Engineer: The target is a putative gamma-glutamylcyclotransferase from a Hydrogenedentes bacterium, and the binder is a 78-residue minibinder.

Target sequence: MNHLVFAYGTLLISGVQEAVLGRAIPGRPDRLRGYRKTTLQDGTDSFPNLAPEADGRVDGRVIEVTQDELNRIDMYEGDLYARHRVTLESGTEAWVYYS

Starting binder sequence: MSRAREALAAALREALERGLSAREFVRRLEEDFFEQIDEDDEVDRELLELFELTLVALLDGDQEGVEEYHRRFEEAVQ

Backbone model:
């Protein structure tokens, strides 16, 4: 019933986690290979994003969330991002948000 | 006024006047608010609470909440 989410952007901020999830979840460090961090422009704002890159890697953290918490992350990430299934460097399967 | 207070003031005003998504609200604050807040300061602790309450209000579509937290911000910094 719980889900693993690989966070690499604003969801890492404890205040954001408190507001979105109702609790802070430090998680544990992990790495996503095959991608690089990029920037998504939306009007005058820029947001963290990912793009495929064969030799790329992205450092982040894995947090374990309930289904209700995952739904709230979907709301927070909005229409700009989609949820994708990945296998992290550790072998952990997790969700990750990028456009 | 501190940079954290100025950043929150501007973000709250923008949320009231033009609307912001939760993620846009966080983006407005990222560098100026979170790195500058002093948790030992009484006013700054209230500002952090107002940030969290406003973010919840934005996620829930609660415009009355956004208005209320802006009012509380103004009281806190006077």
């Amino acid at each position: 019933m719980n889900h693993l989410v690989f966070a690499y952007g604003t969801l890492l901020i404890s205040g954001v986690q408190e507001a979105v999830l109702g609790r802070a979840i430090p998680g544990r460090p992990d790495r996503l290979r095959g991608y690089r961090k990029t920037t998504l422009q939306d009007g005058t704002d820029s947001f963290p994003n990912l793009a495929p890159e064969a030799d790329g890697r992205v450092d982040g953290r894995v947090i374990e969330v309930t289904q209700d918490e995952l739904n709230r992350i979907d709301m927070y990430e909005g229409d700009l991002y989609a949820r994708h299934r990945v296998t992290l460097e550790s072998g952990t399967e997790a969700w990750v948000y990028y456009s | 006024m501190s940079r954290a207070r100025e950043a929150l003031a501007a973000a709250l005003r923008e949320a009231l006047e033009r609307g912001l998504s939760a993620r846009e609200f966080v983006r407005r604050l990222e560098e100026d608010f979170f790195e500058q807040i002093d948790e030992d300061d009484e006013v700054d602790r209230e500002l952090l609470e107002l940030f969290e309450l406003t973010l919840v209000a934005l996620l829930d579509g609660d415009q009355e909440g956004v208005e209320e937290y802006h009012r509380r911000f103004e009281e806190a910094v006077q």

Every structure and binding outcome discussed here is computed by a model; none has been measured in an experiment. The first trial pairs two edits on helix 2 of the binder, R23N and E24Q. One removes a positive charge, the other a negative one. How does the pair fare?

Analyst: The pair ranks better than the starting design, so both edits are carried forward. In the start, the binder's Arg23 lies against Phe47, Leu80 and Tyr81 of the target and hydrogen-bonds to the backbone of Glu77. Asn23 keeps Phe47, touches Tyr76 and hydrogen-bonds to Glu77 itself. Next to it, Glu24 sits close to two target acids, Asp42 and Asp45, while Gln24 hydrogen-bonds to Asp45. Relief of that like-charge repulsion probably helps, but the edits came together and neither can take the credit alone.

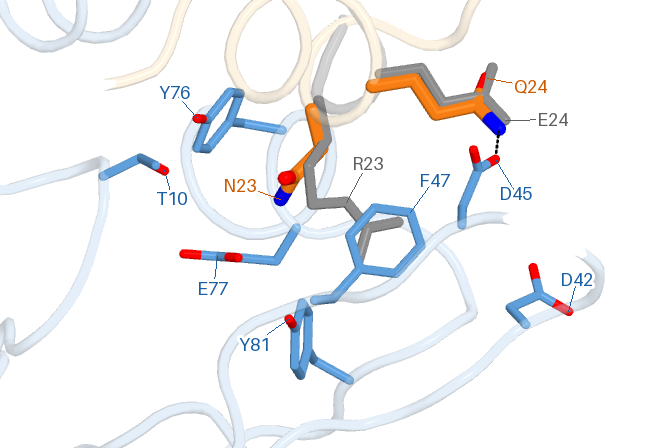
Close-up of R23N and E24Q, with the old side chains in gray, the new ones in orange and target residues Thr10, Asp42, Asp45, Phe47, Tyr76, Glu77 and Tyr81 in blue. Here and below, any dashes link polar atoms that lie close in one sampled model; the text counts only contacts that most of the models share.

Engineer: The next trial is A22P, also on helix 2. Proline is bulkier than alanine and restricts the backbone. What happens?

Analyst: A22P is favored by the calculation and joins the parent sequence. The contacts don't say why: Ala22 rests against the target's Tyr76, and so does Pro22. The gain may come from something other than a new contact, such as proline's stiffness, but that is a guess.

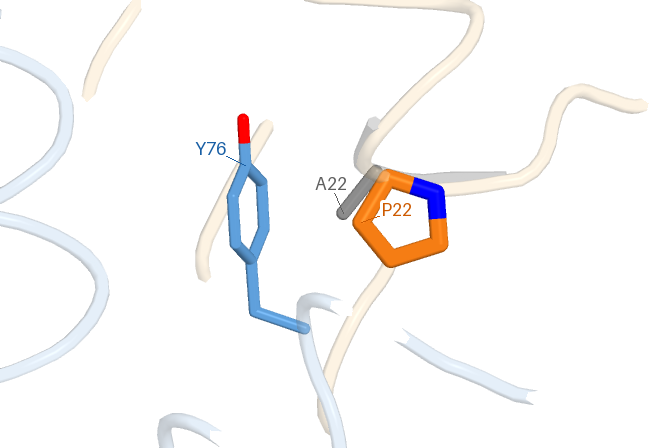
Close-up of A22P beside target residue Tyr76.

Engineer: Now helix 3, with L59V. Both side chains are greasy, but valine is smaller. Does the size matter?

Analyst: A great deal: predicted affinity falls sharply, and Leu59 stays. Leu59 nestles among Val20, Met75 and Tyr76 of the target. Val59 still meets Met75 and Tyr76 but no longer reaches Val20. Asn23 picks up a hydrogen bond to Tyr76 in this model, which evidently doesn't make up the difference. The likely reason is that the shorter side chain leaves this greasy patch less well filled.

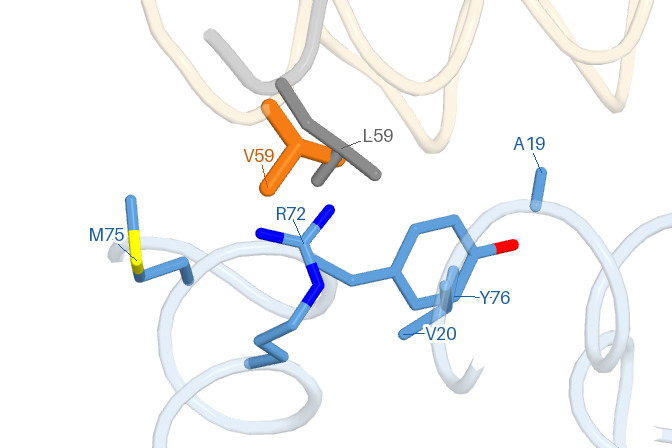
Close-up of L59V with target residues Ala19, Val20, Arg72, Met75 and Tyr76.

Engineer: Further up helix 3, F51R replaces an aromatic ring with a long, charged side chain. How does it score?

Analyst: F51R is predicted to be highly damaging, so the parent sequence is unchanged. Phe51 lies on the target's Gly15, whereas Arg51 makes only slight contact there. Two contacts elsewhere also disappear: Asn23's hydrogen bond to the backbone of Tyr76, and Leu55's contact with Val16. A flat, nonpolar ring probably suits the glycine surface better than a charged chain.

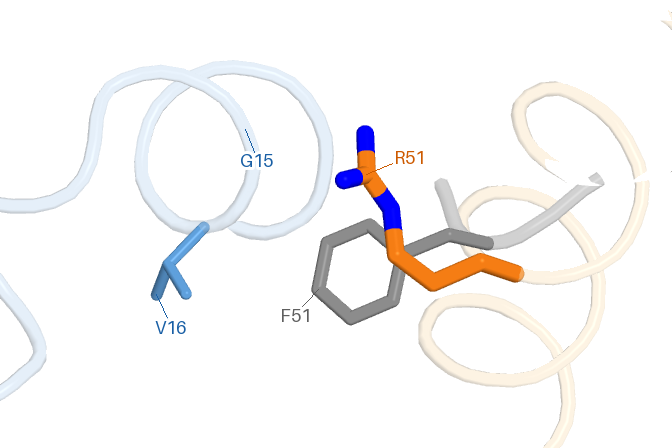
Close-up of F51R with target residues Gly15 and Val16.

Engineer: Another phenylalanine is next, this one in a loop: F34N. That trades a large aromatic side chain for a small polar one. What is the verdict?

Analyst: F34N ranks worse, though the drop is not among the large ones, and Phe34 is retained. Phe34 covers the target's Ile13, a greasy residue that Asn34 hardly meets. The contact between Leu59 and Met75 is lost as well. The simplest inference is that a small polar side chain is a poor partner for isoleucine.

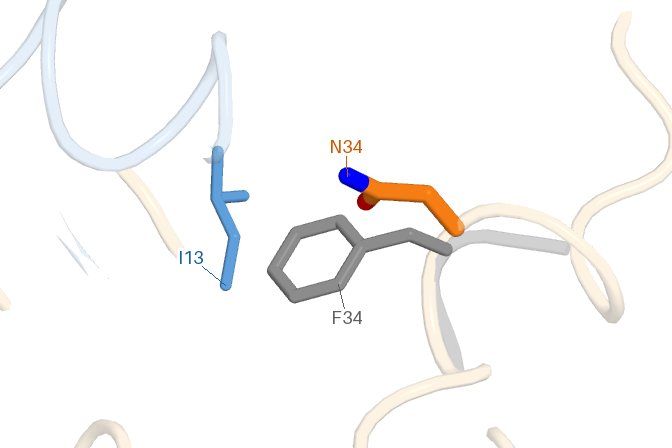
Close-up of F34N with target residue Ile13.

Engineer: Now a double edit, N23Y and L59I. The first brings an aromatic ring to helix 2, and the second reshapes a greasy side chain on helix 3 without changing its atom count. Does the combination work?

Analyst: Together they are strongly disfavored by the calculation, and neither is kept. Yet the contacts look generous. Tyr23 touches Thr10, Phe47, Pro48, Tyr76 and Tyr81 of the target, more residues than Asn23 does, though it gives up the hydrogen bond to the backbone of Tyr76. Ile59 meets the same three residues as Leu59. This trial can't say which edit does the harm, but it does show that a longer list of contacts need not mean a better prediction.

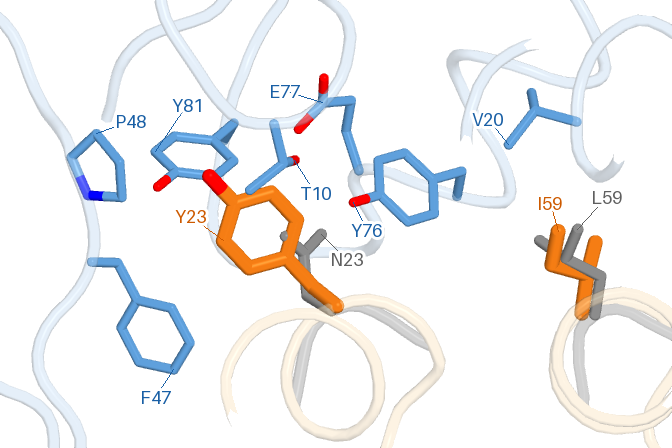
Close-up of N23Y and L59I with target residues Thr10, Val20, Phe47, Pro48, Tyr76, Glu77 and Tyr81.

Engineer: Position 60 on helix 3 is next, with D60E. The charge stays and the side chain grows by one carbon. Is that noticeable?

Analyst: Barely: D60E is predicted to be tolerated, ranking about level with the parent sequence, which keeps Asp60. Asp60 forms a salt bridge with the target's Arg72, while Glu60 is modelled with only slight contact to it. The negative charge still faces a positive one, which may be why so little changes.

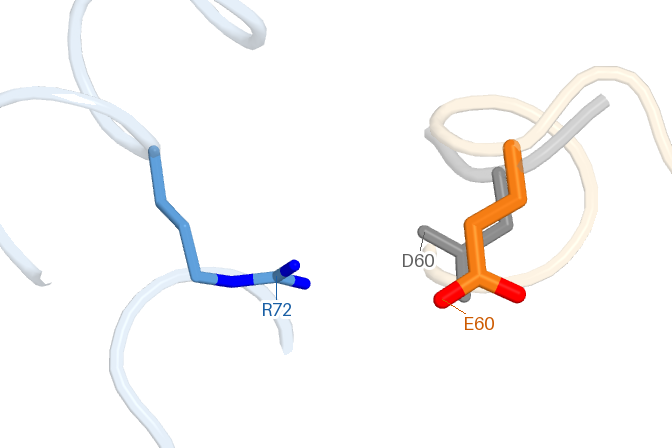
Close-up of D60E with target residue Arg72.

Engineer: Back to position 23 with N23R, which restores the starting design's arginine, now beside Gln24 and Pro22. Where does it land?

Analyst: N23R is superior by the score, and Arg23 is carried forward. Asn23 touches Phe47 and Tyr76 and hydrogen-bonds to the backbone of Tyr76. Arg23 reaches Phe47, Glu77 and Tyr81, with hydrogen bonds to Tyr81 and to the backbone of Glu77. Its length and its positive charge near an acidic residue plausibly account for the gain. The result also hints that E24Q, rather than R23N, was the useful half of the first pair, although E24Q was never tried alone.

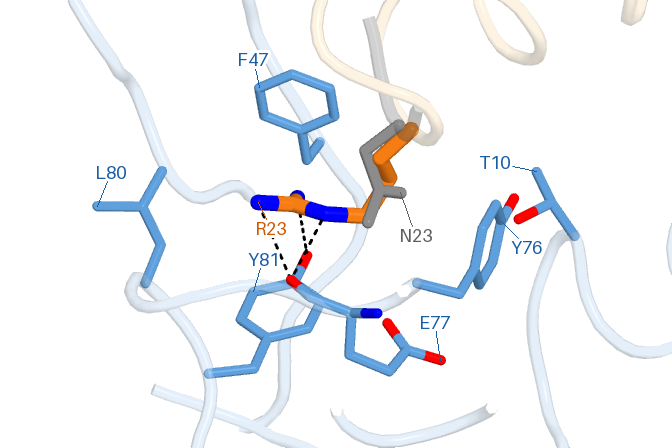
Close-up of N23R with target residues Thr10, Phe47, Tyr76, Glu77, Leu80 and Tyr81.

Engineer: Next comes L55D on helix 3, an acid in place of a greasy side chain. What does the model make of it?

Analyst: L55D ranks far worse, so Leu55 remains. Leu55 sits against Val16 and Ala19 of the target. For Asp55 the model doesn't settle on a reliable placement, so its new contacts can't be described. Still, putting a charge where two nonpolar residues wait is a likely cause of the loss.

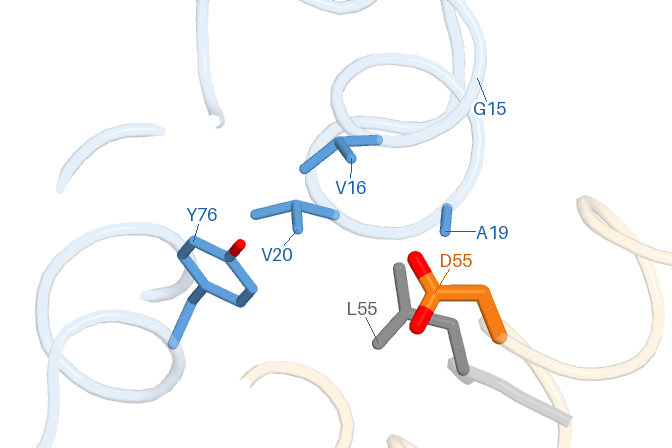
Close-up of L55D with target residues Gly15, Val16, Ala19, Val20 and Tyr76.

Engineer: On helix 2, Q24D swaps a neutral side chain for a shorter, negatively charged one. How does that turn out?

Analyst: Predicted affinity falls steeply, and Gln24 stays. Gln24 touches Asp45 and Phe47 and hydrogen-bonds to Asp45. Asp24 instead places a negative charge close to both Asp42 and Asp45, and Leu55 loses its contact with Val16. Repulsion between acids is the natural reading, and it agrees with the first trial, where the acid at this position gave way to glutamine.

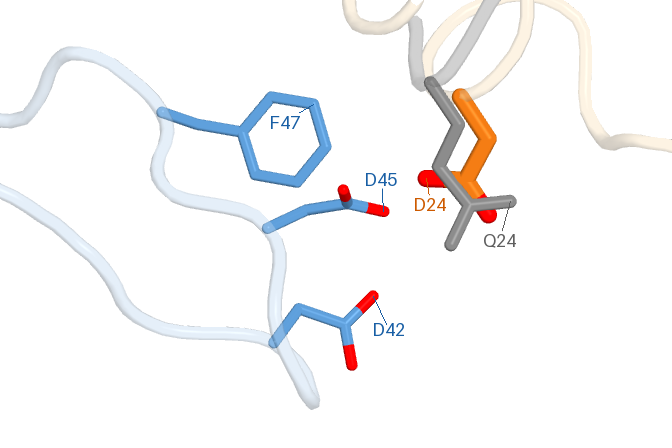
Close-up of Q24D with target residues Asp42, Asp45 and Phe47.

Engineer: E52M, on helix 3, replaces an acid with a flexible, greasy side chain. Better or worse?

Analyst: Worse, by a plain margin, and the edit is dropped. That runs against the contacts. Glu52 only grazes Gly15, Glu18 and Ala19, while Met52 sits firmly on Glu18 and Ala19. Nothing in the contact list explains the loss.

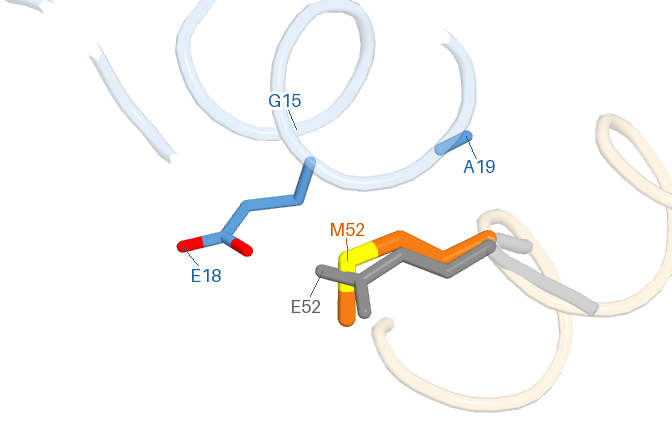
Close-up of E52M with target residues Gly15, Glu18 and Ala19.

Engineer: Position 23 again, now with R23F. The charge goes and an aromatic ring arrives. What follows?

Analyst: R23F is predicted to be severely damaging, so Arg23 holds its place. Phe23 spreads over Thr10, Phe47, Pro48, Tyr76 and Tyr81, but it can't replace the hydrogen bonds Arg23 makes to Tyr81 and to the backbone of Glu77. The salt bridge between Asp60 and the target's Arg72 is lost too. The missing polar partnerships probably outweigh the added greasy contact.

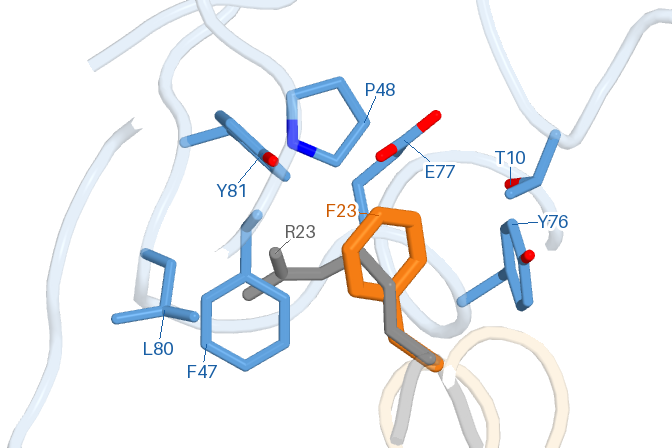
Close-up of R23F with target residues Thr10, Phe47, Pro48, Tyr76, Glu77, Leu80 and Tyr81.

Engineer: And R23E, which reverses the charge at the same position?

Analyst: It is inferior by the score, again by a wide margin, and is not adopted. Glu23 still touches Phe47, Tyr76 and Tyr81, but it lies close to the target's Glu77, and both of Arg23's hydrogen bonds are gone. Leu59 also loses Met75. Two like charges side by side offer a likely explanation.

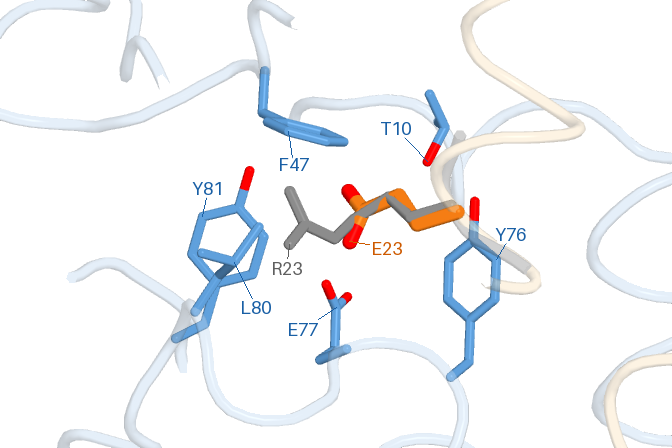
Close-up of R23E with target residues Thr10, Phe47, Tyr76, Glu77, Leu80 and Tyr81.

Engineer: D60L returns to helix 3 and, unlike D60E, removes the negative charge. Does the model mind?

Analyst: Very much: D60L is strongly disfavored by the calculation, and Asp60 is kept. The salt bridge to Arg72 vanishes, and Leu60 finds no lasting contact with the target. Since D60E kept the charge and cost almost nothing, the charge itself appears to be what matters here.

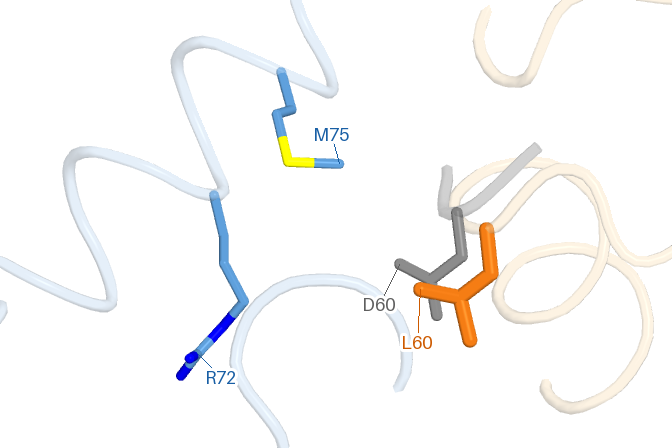
Close-up of D60L with target residues Arg72 and Met75.

Engineer: E52D keeps the charge at position 52 but shortens the side chain. How does it rank?

Analyst: It ranks far worse, and Glu52 stays. Asp52 rests on Ala19, a firmer contact than any Glu52 makes, though Leu55 loses Val16. With E52M also disfavored, neither a greasy side chain nor a shorter acid replaces glutamate here. The contacts at this position don't show why.

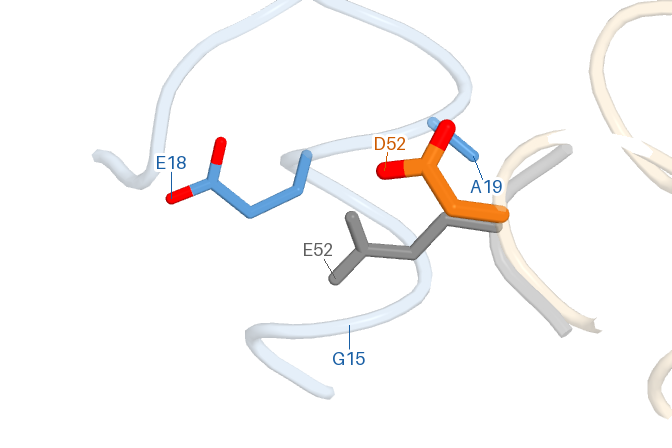
Close-up of E52D with target residues Gly15, Glu18 and Ala19.

Engineer: V26I is a small edit on helix 2, adding one carbon to a greasy side chain. Does the extra bulk fit?

Analyst: Apparently not: predicted affinity drops heavily, and Val26 remains. Ile26 touches the same residues as Val26, namely Thr10, Val16 and Tyr76. The losses lie elsewhere, in Leu59's contact with Met75 and Asp60's salt bridge with Arg72. Perhaps the space is too tight for the larger side chain.

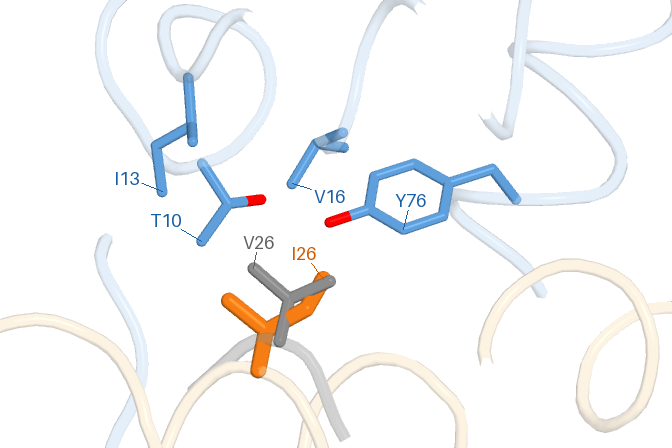
Close-up of V26I with target residues Thr10, Ile13, Val16 and Tyr76.

Engineer: The following trial joins V26I with D60E. What does the combination give?

Analyst: The pair is predicted to be very damaging, so neither edit enters the parent sequence. Ile26 keeps Val16 and Tyr76 but loses Thr10, and Glu60 makes only slight contact with Arg72 where Asp60 has a salt bridge. D60E alone was nearly neutral and V26I alone was costly, so the isoleucine is the likelier source of the harm.

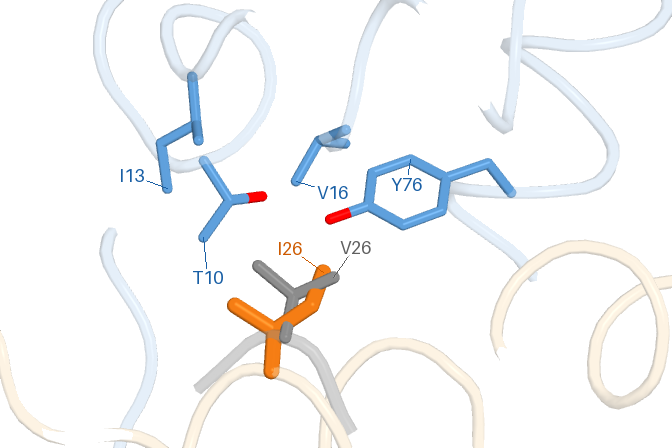
Close-up of V26I, from the trial that also carries D60E, with target residues Thr10, Ile13, Val16 and Tyr76.

Engineer: On helix 3, V56R exchanges a compact greasy side chain for a long, positively charged one. What is the outcome?

Analyst: V56R is predicted to be advantageous and is carried forward. Val56 simply rests on the target's Ala19, while Arg56 hydrogen-bonds to the backbone of that residue. Glu52 also gains contact with Glu18. One feature counts against the edit, since Arg56 lies near the target's Arg72, a like charge. The new hydrogen bond may more than repay that.

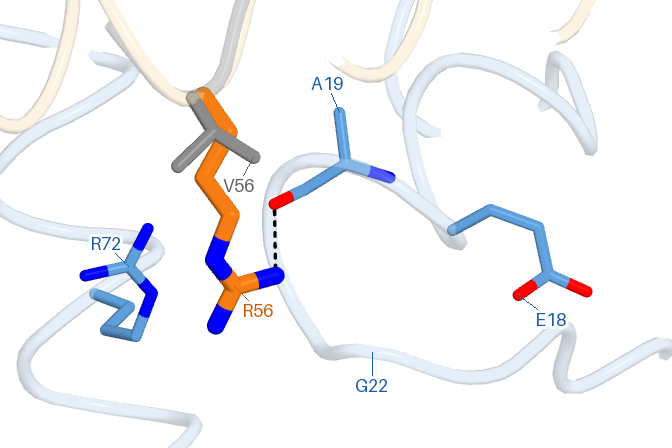
Close-up of V56R with target residues Glu18, Ala19, Gly22 and Arg72.

Engineer: Another pair: S21T in a loop, and L48Y on helix 3, which brings in a ring with a polar tip. How do they do together?

Analyst: Together they rank better than the parent sequence, and both are adopted. Neither Ser21 nor Thr21 has a steady contact with the target, and Leu48 has none either. Tyr48, by contrast, lies on Gly15 and hydrogen-bonds to Ser14 and to the backbone of Gly15. Glu30 gains contact with Thr10, and Arg56 now rests on Ala19. Tyr48 is the more visible contributor, but S21T was not tested separately, so the credit stays shared.

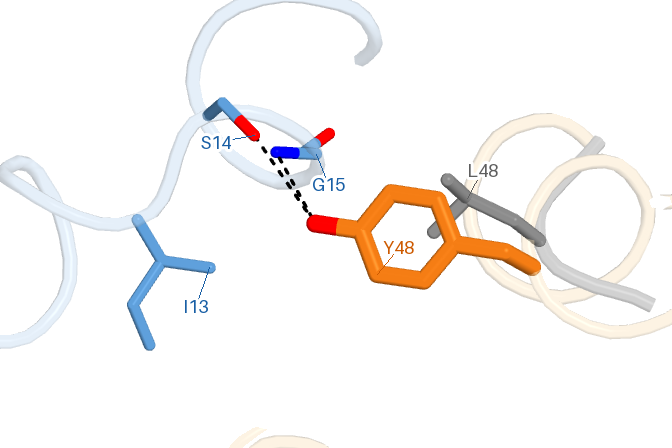
Close-up of L48Y with target residues Ile13, Ser14 and Gly15.

Engineer: Which design stands best at the end, and how does it differ from the start?

Analyst: The last parent sequence, with S21T, A22P, E24Q, L48Y and V56R; position 23 is arginine, as at the outset. It ranks far better than the starting design, and its interface is modelled with confidence. Arg23 now also forms a salt bridge with the target's Glu77.

Final binder sequence: MSRAREALAAALREALERGLTPRQFVRRLEEDFFEQIDEDDEVDRELYELFELTLRALLDGDQEGVEEYHRRFEEAVQ

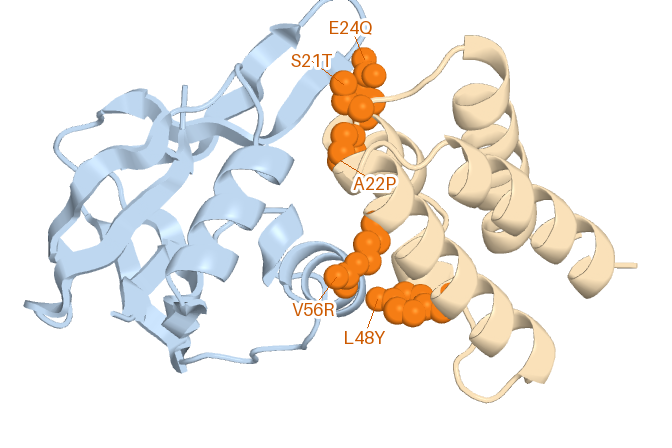
The whole final complex, with the target in pale blue, the binder in pale orange and the side chains that differ from the start as orange spheres.

Engineer: So what does this target want from a binder?

Analyst: The predictions favor a greasy core with well-placed polar contacts around it. On helix 3, Leu59 fills the patch formed by Val20, Met75 and Tyr76; valine was costly there, and isoleucine failed in a pair that leaves its own share unclear. Leu55 and Phe51 cover Val16, Ala19 and Gly15, where the charged replacements tried were heavily penalized. Phe34 does similar work on Ile13. Val26 should stay valine, since even one more carbon was disfavored.

Charge has to match the local surface. Near Glu77, position 23 favors arginine over asparagine, phenylalanine and glutamate. Facing Asp42 and Asp45, position 24 favors neutral glutamine over aspartate, and probably over the original glutamate. Arg28 has a salt bridge with Asp45, and Arg27 hydrogen-bonds to the backbone of Ser46, though neither was varied. Opposite Arg72, position 60 needs a negative charge: aspartate and glutamate rank about equally, and leucine does badly.

At the Ser14 to Ala19 stretch, polar reach seems to pay. Arg56 is favored over valine, and Tyr48 looks useful, with the caution that it arrived alongside S21T. Glu52 and Pro22 are worth keeping on the predictions alone, because their contacts don't explain the preference.

What to avoid is an acid beside the target's acids, a charge set into the greasy core, or a side chain chosen only because it touches more residues. Phe23 and Met52 both gained greasy contact and still ranked worse.